# Fitting a minibinder to the helical face of a HEAT repeat protein

The surface this binder covers is a row of helices and their connecting loops on a HEAT repeat domain-containing protein from Streptosporangiaceae. A patch of phenylalanine, leucine and methionine lies at one end and an exposed tryptophan at the other, with polar side chains and open backbone in between. The binder, an 86-residue helical miniprotein, lies across it using its second, third and fourth helices.

Target sequence: MEVVKDYPDTRFGVALNKTVPIEVLRELARDKDSRVRSMVAPKNKATADILASLADDEDEGIHQQVAGHTNTPTEVVVPLLEDSWEEVRQMARWNLARRGHSIE

Starting binder: SEKEKVKEAAKAAKKLYEKYKGNSAEAHFLLYRSVRKEASKILKGSELFFRFNQLMQTDEGEDAYESGDSEKLSKVVLKIFKKLMQ

This is the structural model for those sequences.
Amino acid sequence: MEVVKDYPDTRFGVALNKTVPIEVLRELARDKDSRVRSMVAPKNKATADILASLADDEDEGIHQQVAGHTNTPTEVVVPLLEDSWEEVRQMARWNLARRGHSIE
Amino acid sequence: SEKEKVKEAAKAAKKLYEKYKGNSAEAHFLLYRSVRKEASKILKGSELFFRFNQLMQTDEGEDAYESGDSEKLSKVVLKIFKKLMQ
């Protein structure tokens, strides 16, 4: 898997795989390499707990993806309205608007 | 104007696809990160980047992302930008 020698992009390939087991995706969401973690964030398979874990990530790009993700729980998106990065705050605002309003 | 920003984002995406053209998972990843970063910058302050995200979460967008095929991804991303220009 991630330890397969001579497969230089093994973790990237696993993260992209449609049939990756959720438990594997959970481990990749906690990978030491932020590139691996950032590949998990956009997946529709990313569950609420995976996205909540990624909301605490150091990477602002991961925060932005979490803030805009359909599966991110509302209680996880709300704190991102006060994230240090404006792009994250904007994504959170639009995502919450889509969830909470019947915009005429 | 927002249409002009989308056109700029599409041009940037096309240039990035030419730079990172390849089939490896690494090339696919570099393409994805670069396109998102550039589109987010160009579309800063616009709901259109949020809409781009939403369209990437459709079956078509997800399939392209998960394919590991940079050419397939580029076609879908540019198709999405075309939709946003309408």
């Amino acid at each position: 898997m991630e330890v397969v020698k001579d497969y230089p992009d093994t973790r990237f390939g696993v993260a992209l795989n449609k049939t990756v087991p959720i438990e594997v995706l959970r481990e990749l969401a906690r990978d030491k390499d932020s590139r691996v973690r950032s590949m998990v964030a956009p997946k529709n398979k990313a569950t609420a707990d995976i996205l909540a874990s990624l909301a605490d990530d150091e990477d602002e790009g991961i925060h932005q993806q979490v803030a805009g993700h359909t599966n991110t729980p509302t209680e996880v998106v709300v704190p991102l309205l006060e994230d240090s990065w404006e792009e994250v705050r904007q994504m959170a605002r639009w995502n919450l608007a889509r969830r909470g309003h019947s915009i005429e | 104007s927002e249409k002009e920003k989308v056109k700029e984002a599409a041009k940037a995406a096309k240039k990035l696809y030419e730079k990172y053209k390849g089939n490896s998972a690494e090339a696919h990843f570099l393409l994805y990160r670069s396109v998102r970063k550039e589109a987010s910058k160009i579309l800063k302050g616009s709901e259109l980047f949020f809409r781009f995200n939403q369209l990437m979460q459709t079956d078509e967008g997800e399939d392209a992302y998960e394919s590991g095929d940079s050419e397939k991804l580029s076609k879908v991303v540019l198709k999405i930008f075309k939709k946003l220009m309408q």

All the structures here, and every gain, loss or tie, come from computation rather than experiment. Each mutant is made from the best design so far, the parent, and is compared with it.

## 1. F29→K/R33→Y

With F29→K/R33→Y in helix 2, the modelled interaction gets much weaker. The parent's F29 lies against target R35 and M39, while its R33 only grazes target R35 and D59. In the mutant, the tyrosine takes over R35 and M39, the lysine moves to target G13 and L16, and the binder settles differently, losing its A25 contact with target F12 and its H28 contact with target L16. A charged residue may be a poor fit for this greasy patch, but the two edits cannot be separated. The parent stays.

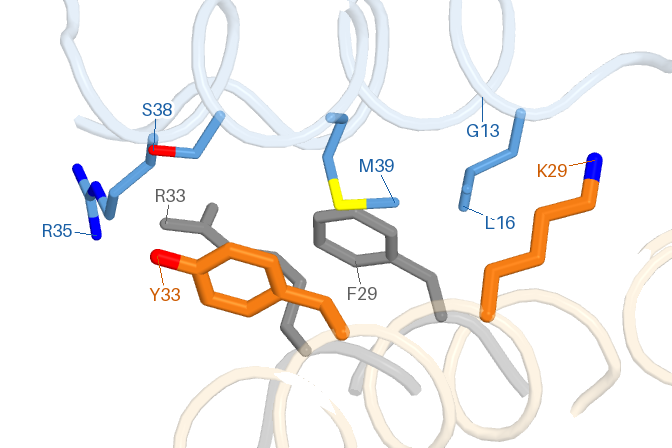
F29→K/R33→Y near target G13, L16, R35 and M39, with the old binder laid onto the new pose, old side chains gray, new ones orange and target residues blue. The close-ups each come from a single predicted structure, whose polar contacts are dashed; the text goes by what most predictions agree on, which may be fewer bonds.

## 2. E47→D

Shortening the acid at the start of helix 3, E47→D, gives higher predicted affinity. Both side chains rest against target W94, and the visible difference lies elsewhere, in a new hydrogen bond from binder Q57 to the backbone of target G68. The shorter residue may let the helix seat better, though the local contacts do not explain the gain. This mutant becomes the parent.

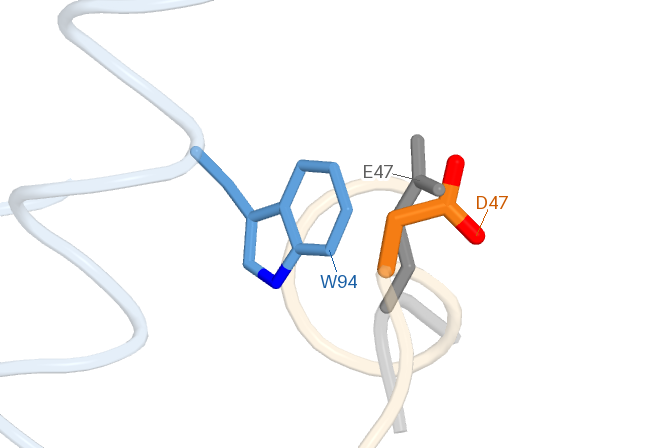
E47→D beside target W94.

## 3. K44→I/F50→P

The pair K44→I/F50→P makes the modelled interaction stronger. In the loop before helix 3, the binder's lysine gives up a salt bridge to target E86, and isoleucine lies against target E86 and E87 instead. Within the helix, proline keeps the phenylalanine's contacts with target M91 and W94 but cannot reach N95 or R98. Binder Q54 now touches W94, and the backbone hydrogen bond to target Q90 passes from binder G45 to S46.

Proline is often tolerated near the start of a helix, and a smaller residue might allow a closer approach. Either edit could be responsible, and both go into the new parent.

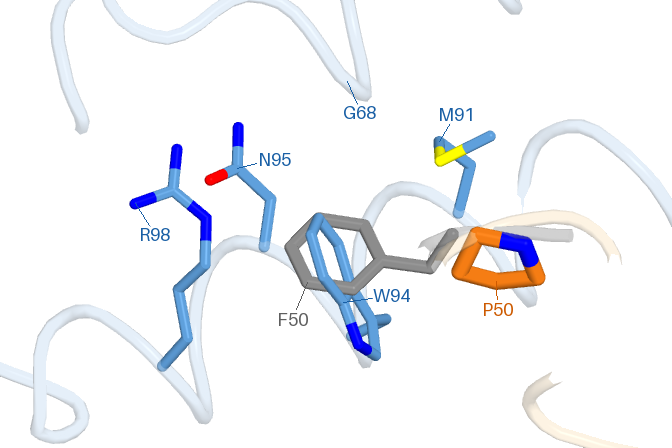
F50→P with target M91, W94, N95 and R98.

## 4. A25→R/N53→D

Predicted affinity is about the same after A25→R/N53→D. Alanine in helix 2 touches only target F12, whereas arginine also reaches target G13 and forms a salt bridge and a backbone hydrogen bond with target D9. In helix 3, aspartate stays against target M91 but loses the asparagine's hydrogen bond to the target G68 backbone. Binder H28 and S40 also let go of target L16 and Q64, respectively. Gains and losses may cancel, and neither edit is kept.

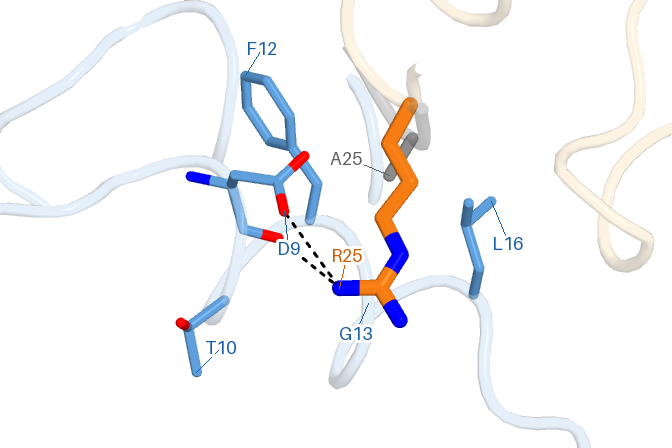
A25→R near target D9, F12 and G13.

## 5. I44→F

I44→F leaves the modelled interaction essentially unchanged. The ring covers target E86 and E87, as isoleucine does, and extends to Q90, which also gains a hydrogen bond from the backbone of binder G45. This loop position seems to have room for a larger hydrophobe without rewarding it. Isoleucine stays.

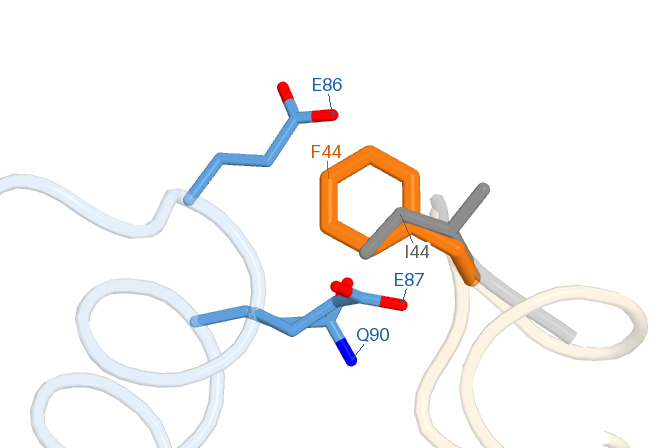
I44→F with target E86, E87 and Q90.

## 6. R36→Y/P50→K

For R36→Y/P50→K, predicted affinity is far lower. The parent's R36, in helix 2, hydrogen-bonds to target Q65, but tyrosine leaves that partner for target M91. Lysine at binder position 50 keeps target W94 and loses M91. Despite some new contacts, the damage spreads: binder F49 leaves target Q64, binder S46 releases target Q90, and binder Q57 loses its bond to the target T70 backbone. Losing a polar anchor and putting charge beside a hydrophobic patch are both plausible causes. The mutant is dropped.

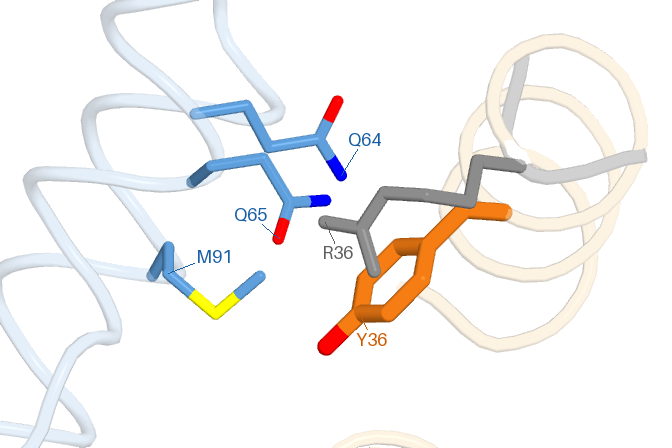
R36→Y near target Q64, Q65 and M91.

## 7. Q57→R

Q57→R, further along helix 3, makes no real difference to predicted affinity. Glutamine hydrogen-bonds to the backbones of target G68 and T70 and to the T70 side chain. Arginine exchanges these for bonds to the target P42 backbone and to target N44, Q65 and H69, while the binder's own backbone still holds N44. One polar network apparently substitutes for the other, and the parent keeps glutamine.

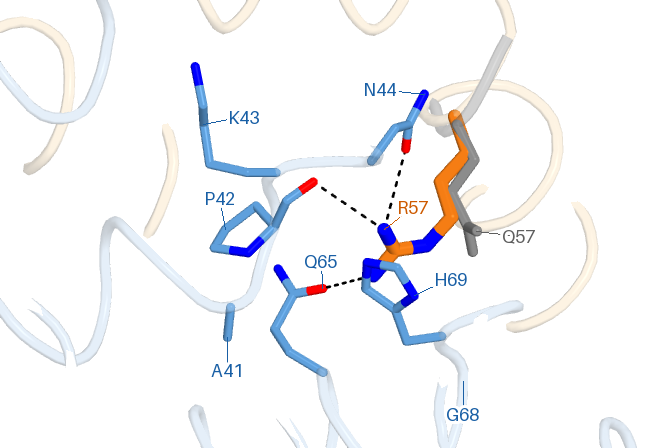
Q57→R among target P42, N44, Q65, G68 and H69.

## 8. Q57→L

With Q57→L, the modelled interaction gets weaker. Leucine rests against target H69 and the backbone bond to target N44 survives, but the hydrogen bonds to target G68 and T70 are gone. Since glutamine and arginine perform alike, the site probably needs a side chain that can hydrogen-bond, with some freedom in the choice of partners. Leucine is set aside.

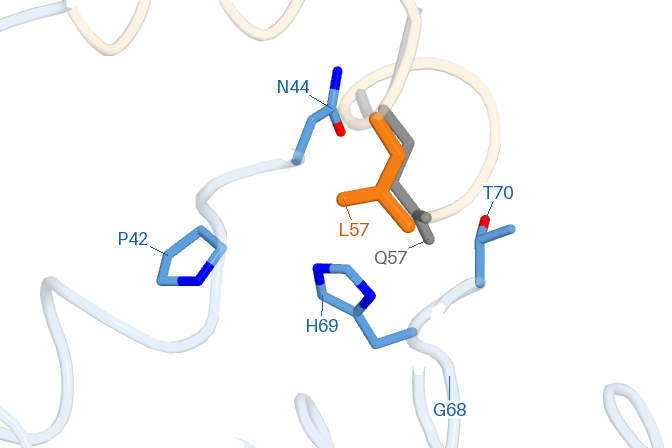
Q57→L near target N44, G68, H69 and T70.

## 9. Y65→F

Removing a hydroxyl from helix 4, Y65→F, leaves predicted affinity about level. Tyrosine sits against target L16 and P42 and hydrogen-bonds to the target M39 backbone. Phenylalanine loses that bond but touches all three residues, which suggests that the ring matters more than its hydroxyl. The parent is unchanged.

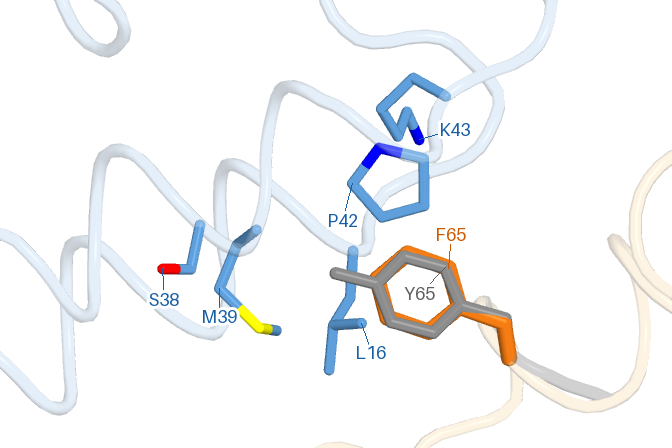
Y65→F with target L16, M39 and P42.

## 10. E26→Y

The modelled interaction holds roughly steady with E26→Y in helix 2. Glutamate touches target F12 and forms a salt bridge with target R35, but it also sits near the negative charge of target D9. Tyrosine removes that potential repulsion, keeps F12, and lies along R35 with a hydrogen bond in place of the salt bridge. The exchange looks even, and glutamate remains.

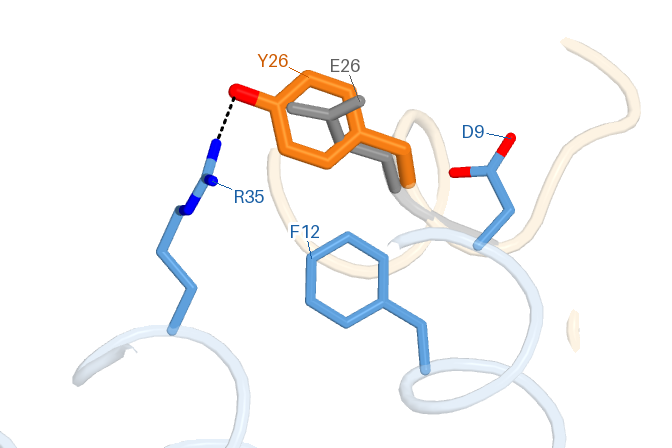
E26→Y near target D9, F12 and R35.

## 11. F49→Y/P50→F

F49→Y/P50→F lowers predicted affinity. The parent's F49 lies against target Q64 and M91. Tyrosine keeps M91 and makes hydrogen bonds to Q64 and the target E87 backbone, while phenylalanine at binder position 50 adds target Q90 to the proline's M91 and W94. Locally this looks richer, but binder S46 and Q57 lose their bonds to target Q90 and the T70 backbone, and binder R36 fits less closely against target Q65. The added bulk may disturb the seating of helix 3. Neither edit is adopted.

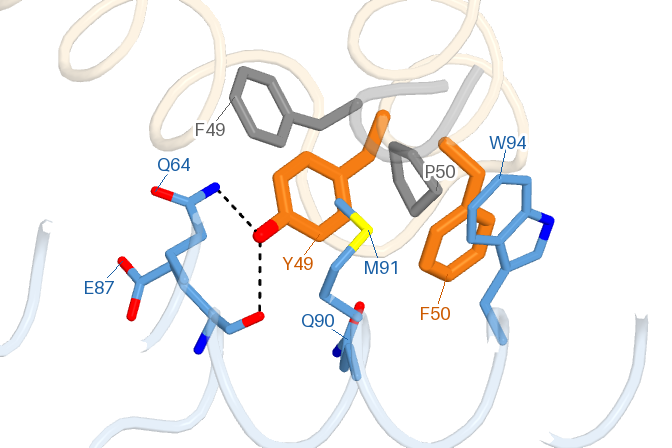
F49→Y/P50→F with target Q64, E87, Q90, M91 and W94.

## 12. P50→F/Y65→V

The modelled interaction is weaker with P50→F/Y65→V. Phenylalanine reaches beyond target M91 and W94 to N95 and R98, as it does in the starting design, but binder Q54 loses W94 and the bond to target Q90 reverts from binder S46 to G45. In helix 4, valine touches only target M39, giving up the tyrosine's hold on target L16 and P42. Losing that ring could account for the decline, as could losing the proline. The parent stands.

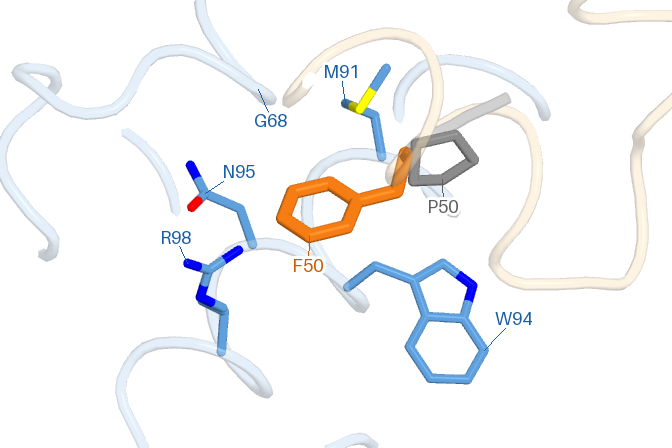
P50→F beside target M91, W94, N95 and R98.

## 13. G45→D

After G45→D, predicted affinity hardly moves. This loop glycine only brushes target Q90, and aspartate finds no lasting partner. The backbone of binder I44 picks up a hydrogen bond to Q90, while binder S40 loses one to target Q64. The new side chain seems to contribute little, and glycine is retained.

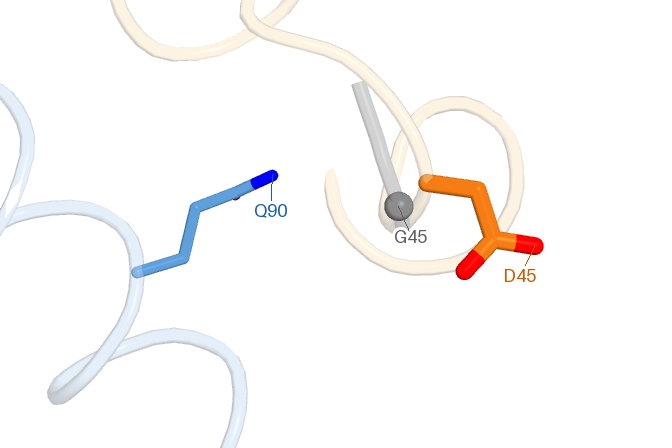
G45→D near target Q90.

## 14. Q54→K

Q54→K in helix 3 has a neutral effect on the modelled interaction. Lysine keeps the glutamine's contact with target W94 and extends to target R98, bringing two positive charges together. Binder Q57 also loses its bond to the target T70 backbone. The extra contact may offset these costs, but the edit is not kept.

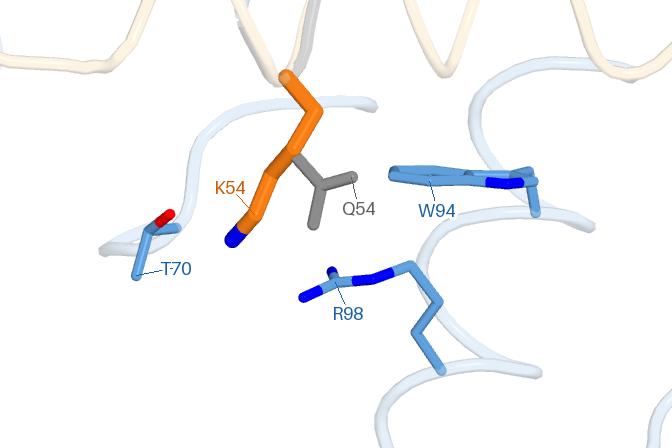
Q54→K with target T70, W94 and R98.

## 15. E62→Q

Predicted affinity is higher with E62→Q in helix 4. Glutamate already hydrogen-bonds to the side chain and backbone of target N44. Glutamine preserves these bonds, adds one to the target P42 backbone and lies against target K43. Its amide can donate a hydrogen bond to a backbone carbonyl, which a carboxylate cannot, and that is a likely reason for the gain. This mutant takes over as the parent.

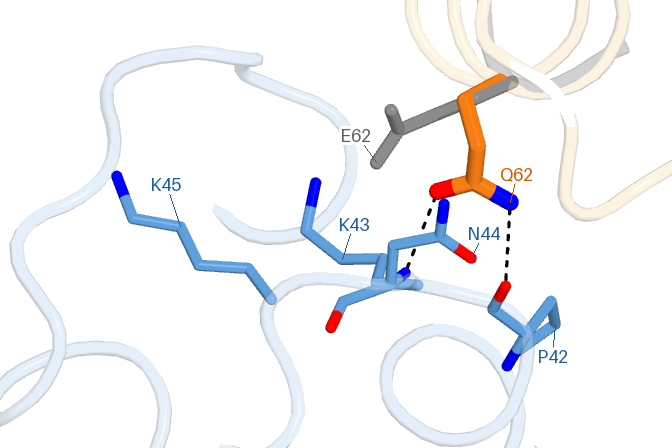
E62→Q against target P42, K43 and N44.

## 16. I44→F

On the new parent, I44→F again leaves predicted affinity about where it was. As before, the ring adds target Q90 to the isoleucine's contacts with E86 and E87, and the backbone of binder G45 bonds to Q90. The extra surface still seems to buy nothing, so isoleucine remains.

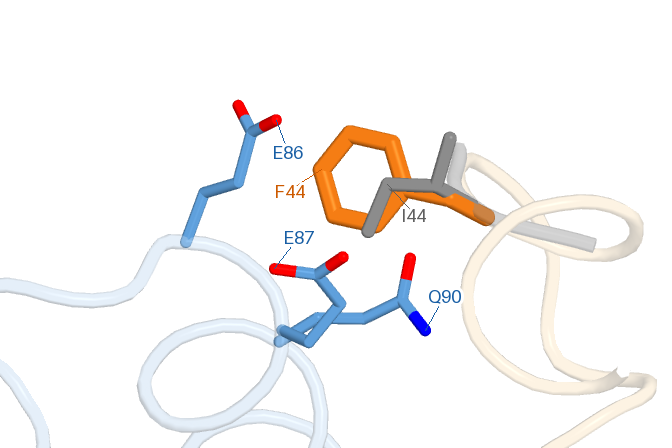
I44→F beside target E86, E87 and Q90.

## 17. E66→I

E66→I in helix 4 makes the modelled interaction weaker. Isoleucine keeps the contacts with target L16 and K18 but cannot replace the salt bridge to target K43. Nearby, binder D63 loses its salt bridge to K18 and binder Q62 loses a hydrogen bond to target N44. A new salt bridge between binder R33 and target D59 does not make up the difference. The target's two lysines appear to favor acidic partners, and glutamate stays.

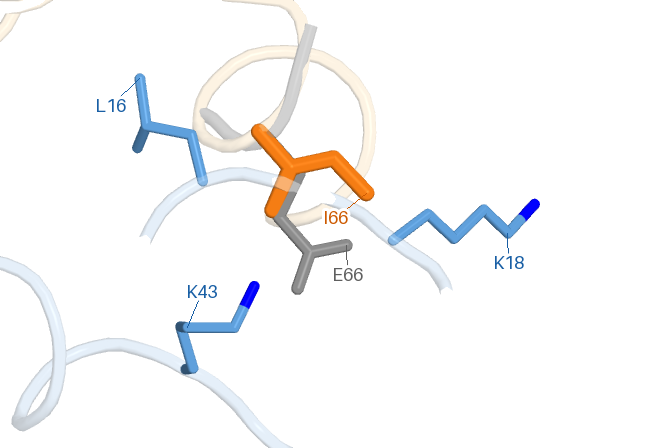
E66→I with target L16, K18 and K43.

## 18. S40→L/S46→Q

With S40→L/S46→Q, predicted affinity is much lower. In helix 2, leucine replaces the serine's hydrogen bond to target Q64 with nonpolar contact against target Q64 and E87. In the loop, glutamine has no stable partner and the backbone bond to target Q90 disappears. Binder I44 also loses target E86, though binder R36 gains a bond to Q64. Larger residues may distort this corner, but the blame cannot be assigned to either one. The parent is retained.

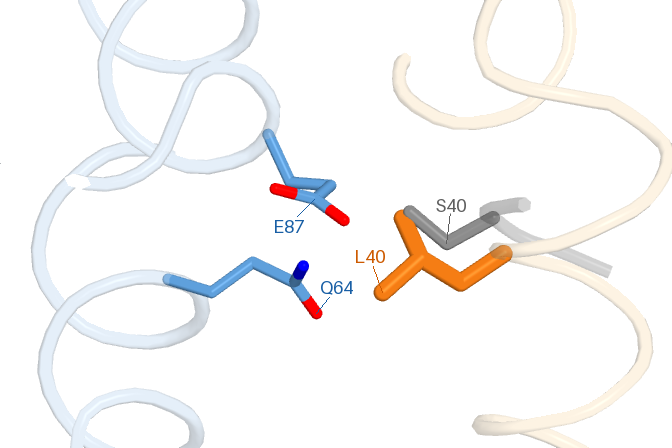
S40→L near target Q64 and E87.

## The resulting design

The best design is mutant 15, carrying K44→I/E47→D/F50→P/E62→Q. Its predicted affinity is much higher than that of the starting binder, and its interface is modelled with confidence.

Final binder: SEKEKVKEAAKAAKKLYEKYKGNSAEAHFLLYRSVRKEASKILIGSDLFPRFNQLMQTDEGQDAYESGDSEKLSKVVLKIFKKLMQ

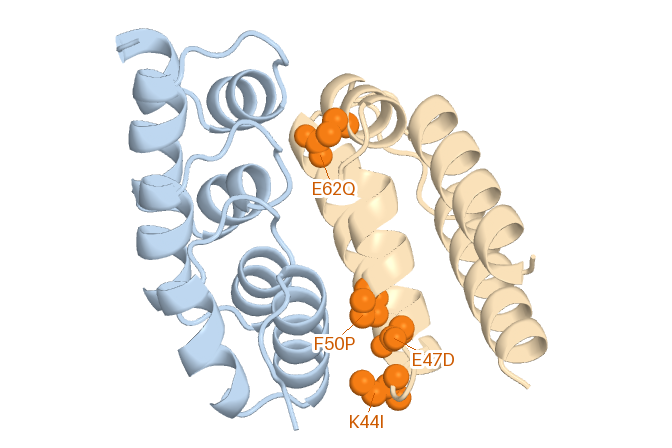
The whole final complex, with the target pale blue, the binder pale orange and the side chains that differ from the start shown as orange spheres.

## What this target wants from a binder

Along the target's central loops, the predictions favor side chains that hydrogen-bond. Binder position 57 does well with glutamine or arginine and less well with leucine. At binder position 62, glutamine is preferred to glutamate, probably because it can also bond to the target P42 backbone. Beside them, the predictions favor an acid at binder position 66, facing target K43, while binder D63 pairs with target K18.

The hydrophobic patches appear to want fitted side chains. Tyrosine and phenylalanine serve equally at binder position 65, against target L16 and P42, and the best design puts F29 on target M39. Around target M91 and W94, the favored binder arrangement is D47, F49 and P50, with isoleucine or phenylalanine at loop position 44. The aspartate is supported by a single edit, whereas the evidence for proline comes only from paired edits.

The predictions argue against making binder positions 57 or 66 nonpolar. They also suggest caution in replacing binder F29, R36, S40, S46 or P50, or in shrinking Y65, although each of those changes is seen only alongside another. Extra bulk or new contacts at binder positions 26, 44 and 54 bring no predicted benefit.